# A nanobody against an archaeal glutaredoxin domain-containing protein

Our starting design was a nanobody, modelled with its three CDR loops against a patch of helix and loops on a glutaredoxin domain-containing protein from Archaea.

The target sequence: MDVTIYTKKDCDRCKAMKEFLNKYDISYTEKDIMNPEVGSELVKNDYITEHFCDENECIVITPVINIDGKWMYKEFFGINGFAEYRAKRFFNIG

The starting nanobody: QVQLVESGGGLVQVGGSLRLSCVVSGSSFHLSRVGWYRQAPGKRREMVADIKQNGKTNYAGSVKGRFTISRDNAKKTSYLQMNNVKPEDTGVYYCRLNSKETYWGQGTQVTVSS

Structure prediction before any mutation:
């Protein structure tokens, strides 16, 4: 399972996701969207521009998650932020 | 803080070319939409061109085919290449950055002479 998360500094949702992945020993690659090279590559993707951008700004919400080439959000996040029960279900934990 | 500095304006003859630059200081350039606007004396500021984060462009009809907007995210710079300029292109050209707030530069004067 190839997990990549795209994050930024001072992101509570990012912190919660990372704490979960670390707690259950799930390996991941972290990339900082404030790095222009990372952010520029990400916004070239049509899925990202459709779902993570508004009229003026891109990556209006973080983290952006890619697992085995598939972009994900609702698998881990709900109305109240990080949803640990959804993440456990996705990773087949306990 | 976000700051925008336009440069490259000046006097250009009808039919000539000029390249404007907008250098952005701040951390969000690559995630923001960038635009060029112009204002002639006594007129409203009007859109000339804009370029989205993914490089998609949009142009005002009066400049389509003559002007080209581009961006260099690594240099935090947008360019407006003005070709085959006309007297109606005279005005102050402003760079706009759209993010959480809208930011404007102070402008650069372009004067097209016959």
């Amino acid at each position: 399972m190839d997990v990549t998360i795209y994050t930024k500094k001072d992101c509570d949702r990012c912190k919660a996701m990372k704490e979960f992945l670390n707690k259950y020993d799930i390996s991941y690659t972290e990339k900082d969207i404030m790095n222009p090279e990372v952010g520029s590559e990400l916004v070239k993707n049509d899925y990202i521009t459709e779902h993570f951008c508004d009229e003026n700004e891109c990556i209006v919400i973080t983290p952006v998650i890619n697992i085995d080439g598939k972009w994900m959000y609702k698998e881990f996040f709900g109305i109240n932020g990080f949803a640990e029960y959804r993440a456990k279900r996705f990773f087949n934990i306990g | 803080q976000v700051q925008l500095v336009e440069s490259g304006g000046g006097l250009v003859q009808v039919g000539g070319s000029l390249r404007l630059s907008c250098v952005v200081s701040g951390s969000s350039f690559h995630l923001s939409r960038v635009g060029w606007y112009r204002q002639a004396p006594g007129k409203r500021r009007e859109m000339v061109a804009d370029i989205k984060q993914n490089g998609k462009t949009n142009y005002a009809g009066s400049v389509k085919g003559r002007f080209t907007i581009s961006r260099d995210n690594a240099k935090k710079t947008s360019y407006l290449q003005m070709n085959n300029v006309k007297p109606e292109d005279t005005g102050v050209y402003y760079c706009r950055l759209n993010s959480k707030e809208t930011y404007w530069g102070q402008g650069t004067q372009v004067t097209v002479s016959s």

Every structure here was computed, and every verdict on binding was a prediction from a modelled interface, not a measurement. Numbering runs sequentially along each chain, without an antibody scheme.

In the binder's CDR1, H30 lay against target M34, P36 and G39 and hydrogen-bonded to the backbone of I33. Binder L31 and R33 paired their backbones with target C58 and N56, respectively. From CDR2, Q53 rested on target V43 and C58, and N54 on target T49. Framework N73 hydrogen-bonded to target S40, and N98 of CDR3 to target N56.

This design was our first lead. All mutations were in the binder, and each candidate was built from the current lead and compared with it.

## R33->A

We began with R33, which held target N56 through the backbone pairing and a further hydrogen bond. Cut back to alanine, it gave a predicted loss. The candidate had no reliable pose. Alanine can still make backbone bonds, so the long side chain probably contributed something of its own.

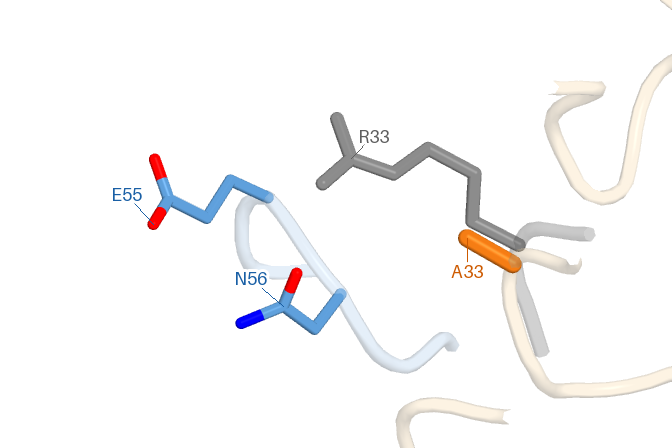
R33->A beside target E55 and N56, with the old side chain gray, the new one orange and target residues blue. In every panel, a dashed line is a polar contact in that particular model; the description keeps to bonds found in a majority of the models.

## S32->A and R33->H

This candidate put alanine at S32, which only grazed target N56, and histidine at R33, which bonded to it. The modelled interaction got much weaker, and the binder's placement was uncertain. Losing a long, positive side chain may again have mattered, but the two mutations could not be separated.

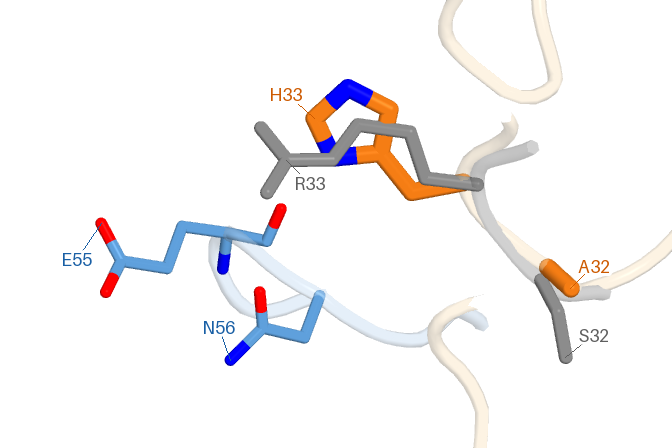
S32->A and R33->H near target E55 and N56.

## N54->V

Over in CDR2, polar N54 leaned on target T49 and was exchanged for valine. The candidate ranked lower. With no trustworthy pose, we could only infer that a branched hydrocarbon suited the spot less than an amide.

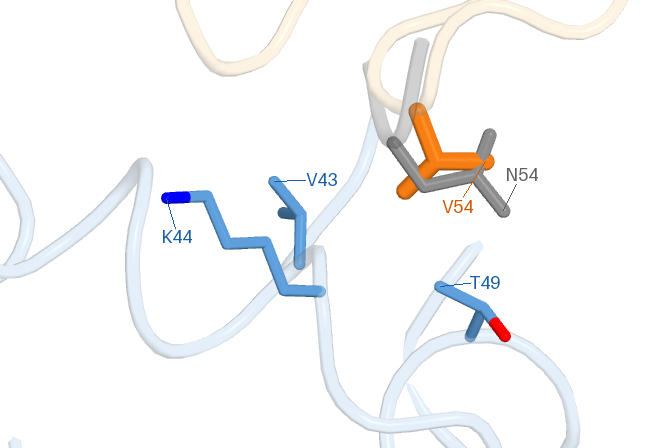
N54->V with target V43, K44 and T49.

## N54->Y

The same asparagine beside target T49 next became tyrosine. The predicted loss was large, and no clear arrangement emerged. The ring may have needed more room than the site offered.

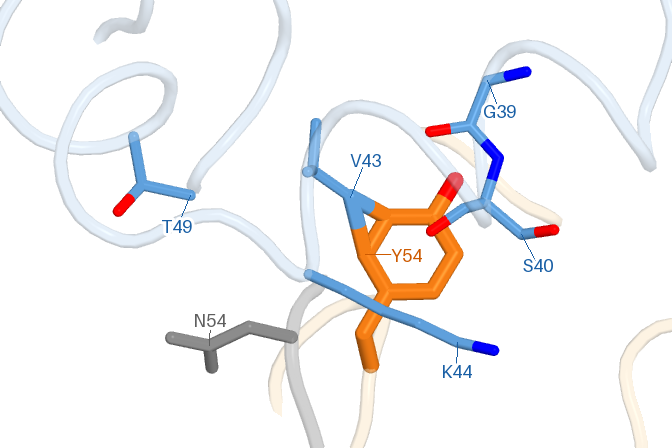
N54->Y with target S40, V43, K44 and T49.

## N54->I

Isoleucine then took its turn replacing N54 against target T49. This candidate ranked far lower and left no dependable contacts to inspect. As with valine, a greasier side chain apparently could not stand in for asparagine.

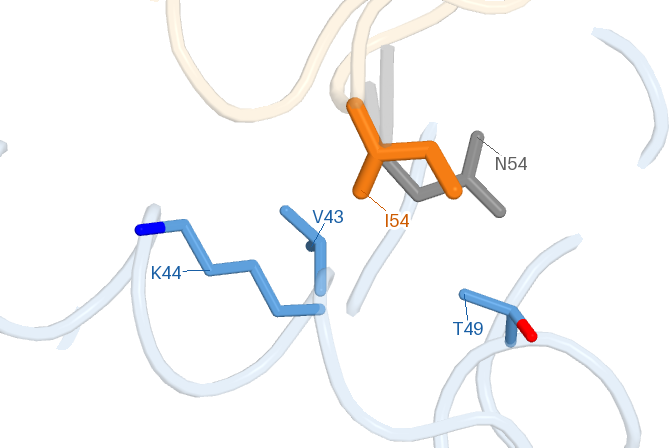
N54->I near target V43, K44 and T49.

## S28->A

Back in CDR1, S28 just brushed target M34, and mutation to alanine removed its hydroxyl. The ranking was essentially unchanged. The methyl group settled against M34, seemingly to little effect, and the starting design remained the current lead.

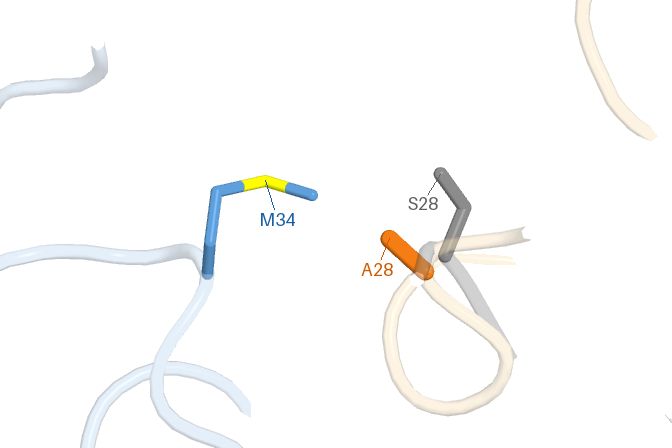
S28->A beside target M34.

## S32->Q and R33->K

Here S32, scarcely in contact with target N56, became glutamine, while R33, bonded to that residue, became lysine. The result was a predicted gain, and both mutations were carried forward.

Q32 reached target E57, while K33 kept the backbone pairing with target N56 and lay against it. Glutamine's extra reach may have helped, and lysine preserved a positive charge near an acidic loop. Neither was tested alone, so the credit belonged to the pair.

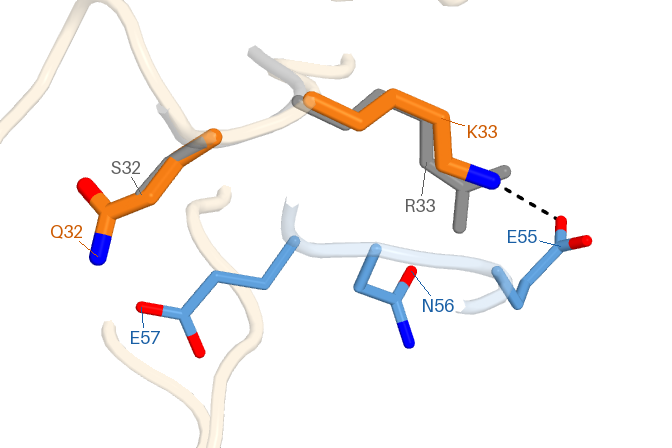
S32->Q and R33->K with target E55, N56 and E57.

## L31->F

In the new lead, L31 touched target G39 and shared a backbone hydrogen bond with target C58. With phenylalanine there, the modelled interaction became far weaker. The binder could not be placed with confidence; perhaps the ring was hard to accommodate among these neighbours.

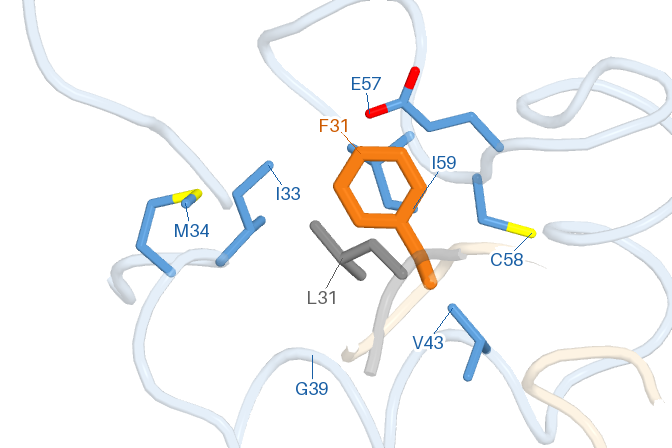
L31->F laid onto the earlier design's pose, near target I33, G39, V43 and C58.

## H30->Y

Next door, H30 bonded to the backbone of target I33 and covered M34, P36 and G39. Changing it to tyrosine brought a large predicted loss, with no credible pose. The compact histidine ring plausibly fitted the start of the target helix better.

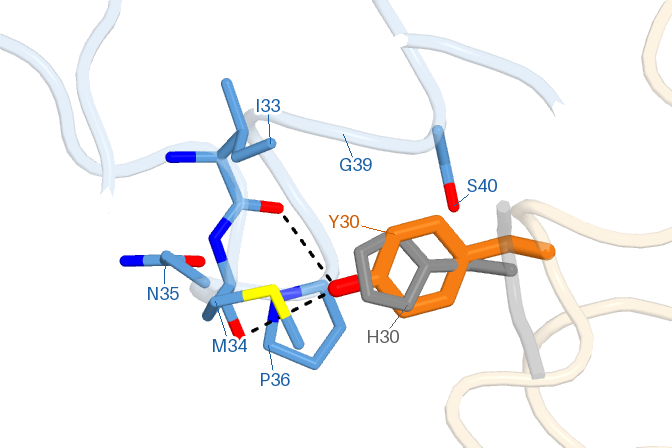
H30->Y among target I33, M34, P36 and G39.

## Q53->H

Binder Q53 sat on target V43 and C58 and hydrogen-bonded to the backbone of N56. A histidine in its place ranked about level with the current lead and was not kept. H53 retained the packing without the hydrogen bond, which suggested that the bond was dispensable.

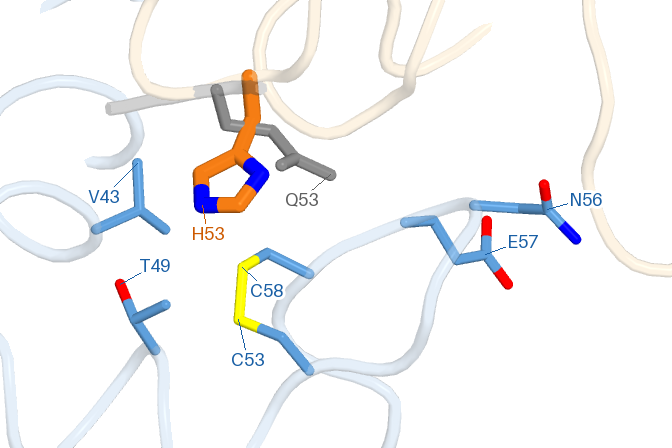
Q53->H with target V43, N56 and C58.

## Q32->K

Binder Q32, resting against target E57, was changed to lysine. The candidate ranked far lower, and its pose was unresolved. One might have expected a salt bridge, but a nearby opposite charge does not guarantee one, and no contacts were available to explain the loss.

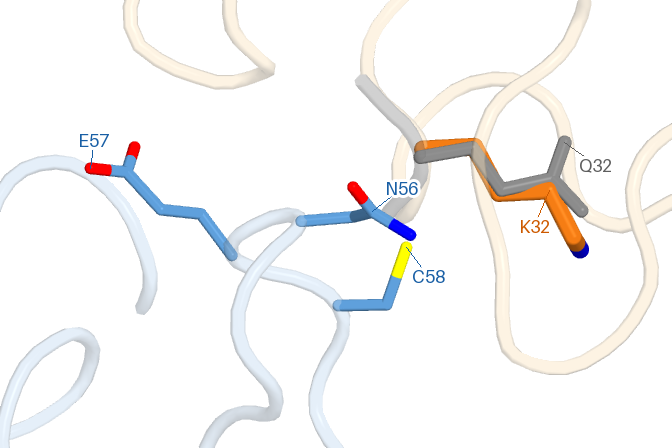
Q32->K beside target N56, E57 and C58.

## Q32->N and Q53->N

Two glutamines were shortened to asparagine together: Q32, on target E57, and Q53, on target V43, C58 and the N56 backbone. A large predicted loss followed, without a convincing placement. The shorter amides may have fallen short of their partners, though either mutation could have been responsible.

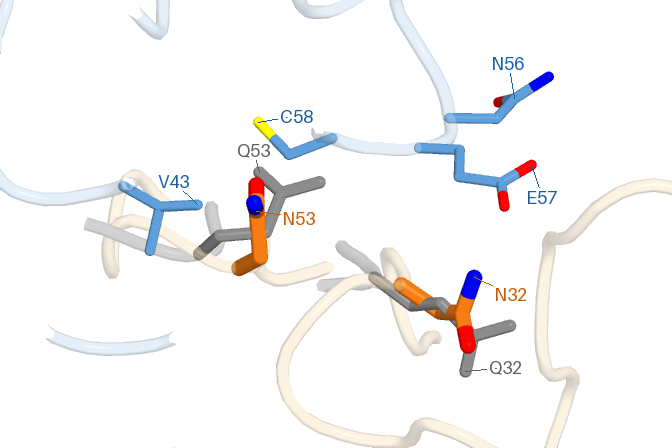
Q32->N and Q53->N with target V43, N56, E57 and C58.

## N54->D

At N54, next to target T49, aspartate offered nearly the same shape with a negative charge. The modelled interaction weakened sharply. No reliable pose showed why, although repulsion from target D46 was one possibility. Hydrophobic, aromatic and acidic replacements had now all lost ground, pointing to a preference for the small neutral amide.

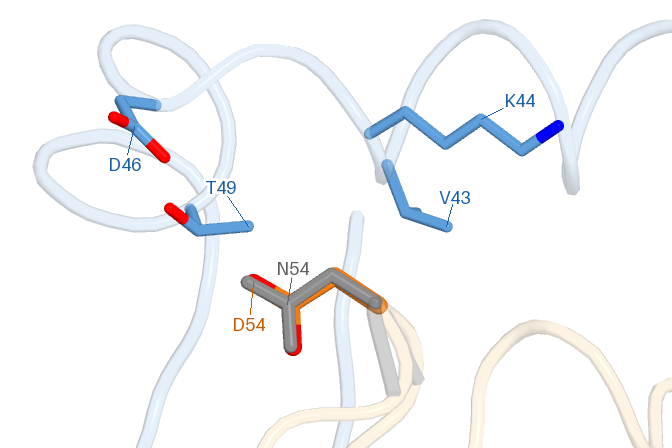
N54->D laid onto the earlier design's pose, near target K44, D46 and T49.

## L31->W

Tryptophan replaced L31, the residue touching target G39 and backbone-paired with C58. This candidate ranked far below the current lead, and its position on the target was uncertain. Like phenylalanine before it, the ring may have been too bulky in this setting.

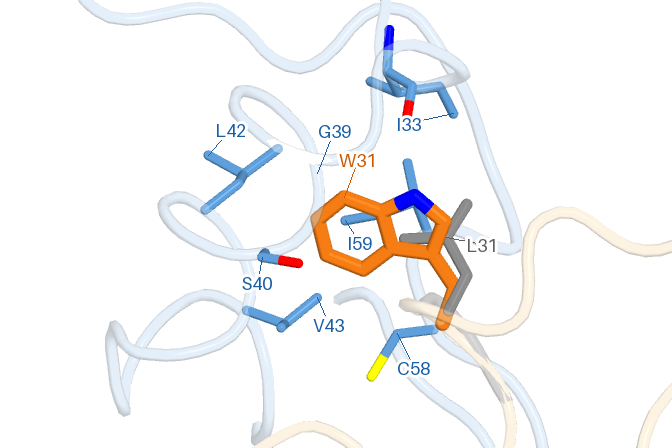
L31->W laid onto the earlier design's pose, near target G39, L42, V43 and C58.

## Q53->P

Now Q53, with its packing on target V43 and C58 and its bond to the N56 backbone, became proline. The modelled interaction got stronger, making this the current lead.

P53 kept both packing partners and gave up the hydrogen bond. Histidine had done the same without a gain, so the contacts alone did not explain it. Proline's compact, nonpolar ring may have suited the patch or steadied CDR2.

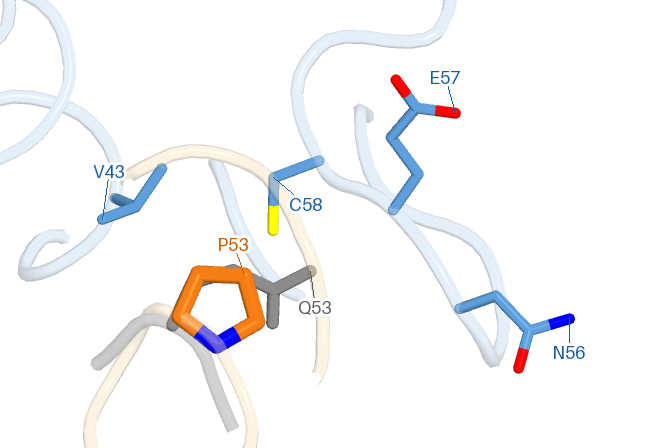
Q53->P with target V43, N56, E57 and C58.

## H30->Y alongside P53

With P53 in place, H30 still bonded to target I33 and lay over M34, P36 and G39. Tyrosine was tried again, and it ranked lower. This time a pose was available: Y30 kept the packing and bonded to the backbones of both I33 and M34. An added hydrogen bond thus did not ensure a gain, perhaps because the larger ring fitted less comfortably.

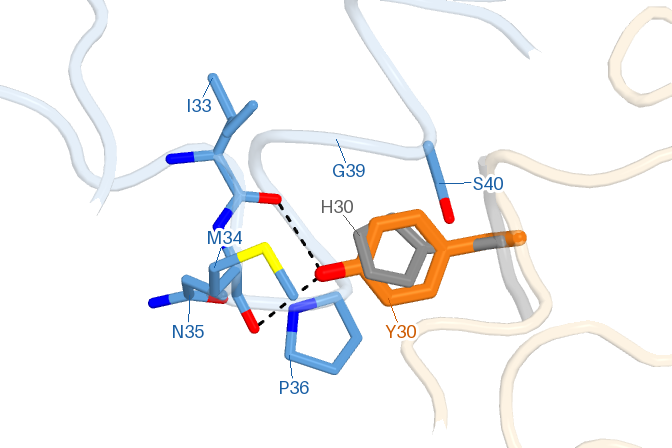
H30->Y near target I33, M34, P36 and G39.

## S28->W

Binder S28, at the fringe of target M34, was enlarged to tryptophan. The prediction hardly moved, and the current lead stayed. W28 leaned on M34 as alanine had, so this position seemed largely indifferent to size.

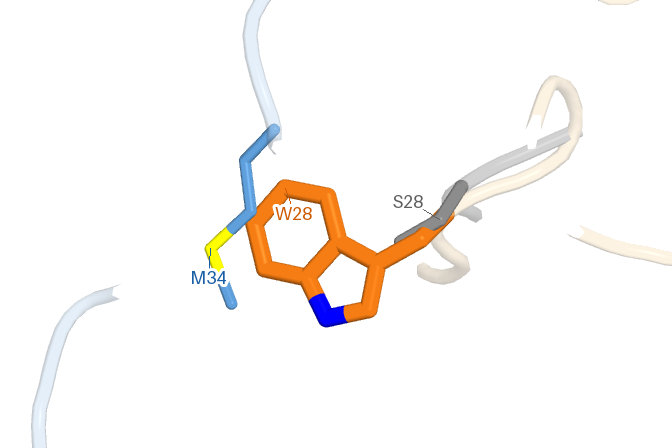
S28->W beside target M34.

## L31->F alongside P53

By now L31 touched target I33 as well as G39, and still paired with the C58 backbone. Phenylalanine was introduced once more. It produced a predicted gain and was kept.

F31 held those contacts and extended its packing to target V43, C58 and V60, a hydrophobic surface well suited to an aromatic ring. Elsewhere, binder K100 gained a backbone hydrogen bond to target E57, while binder N98 lost its bond to target N56. Only P53 distinguished this candidate from the earlier phenylalanine one, so proline probably made room for the ring or shifted how the loops sat.

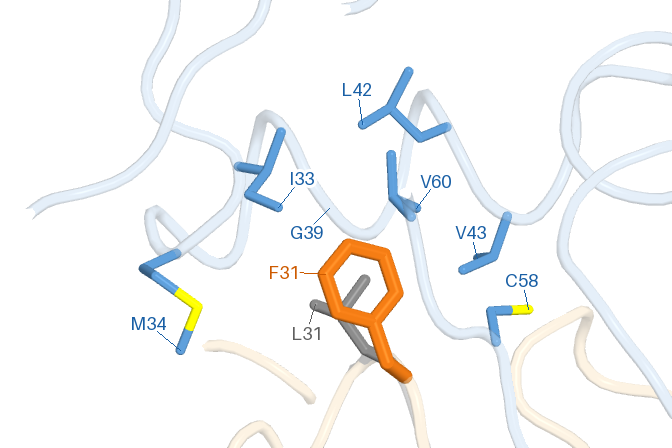
L31->F among target I33, G39, V43, C58 and V60.

## S32->Q, R33->K, Q53->P and L31->F together

That candidate was the best overall, and its sequence was: QVQLVESGGGLVQVGGSLRLSCVVSGSSFHFQKVGWYRQAPGKRREMVADIKPNGKTNYAGSVKGRFTISRDNAKKTSYLQMNNVKPEDTGVYYCRLNSKETYWGQGTQVTVSS

With these four mutations, it ranked far higher than the start and had a confidently predicted interface.

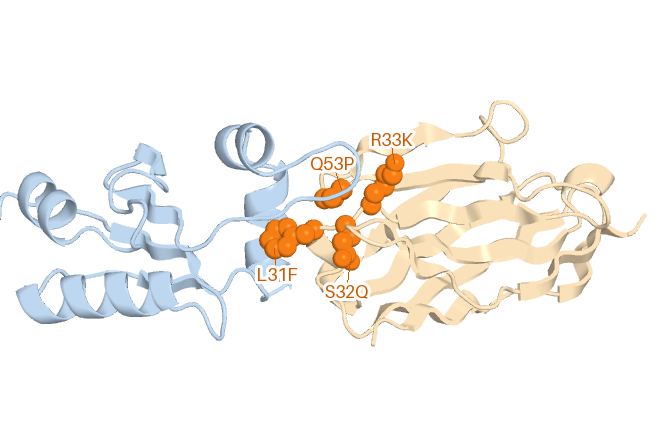
The whole final complex, with the target pale blue, the binder pale orange and side chains that differ from the start as orange spheres.

## What this target wanted from a binder

So what did the predictions favor? At the centre, they favored nonpolar packing around target V43 and C58, supplied by binder F31 together with P53. The order mattered: while position 53 was glutamine, both phenylalanine and tryptophan at 31 brought large predicted losses.

Along the target's acidic loop, they favored a long neutral amide at binder 32 paired with lysine at 33, and backbone bonds from binder 31 and 33 to target C58 and N56. Histidine was preferred at binder 30 and asparagine at 54. Binder N73 and K100 added hydrogen bonds to target S40 and E57, while position 28 made little difference.

The changes to avoid, by these predictions, were tyrosine at binder 30, lysine at 32, alanine at 33, and hydrophobic, aromatic or acidic replacements at 54. The same went for S32->A with R33->H, and for shortening both glutamines at 32 and 53 to asparagine.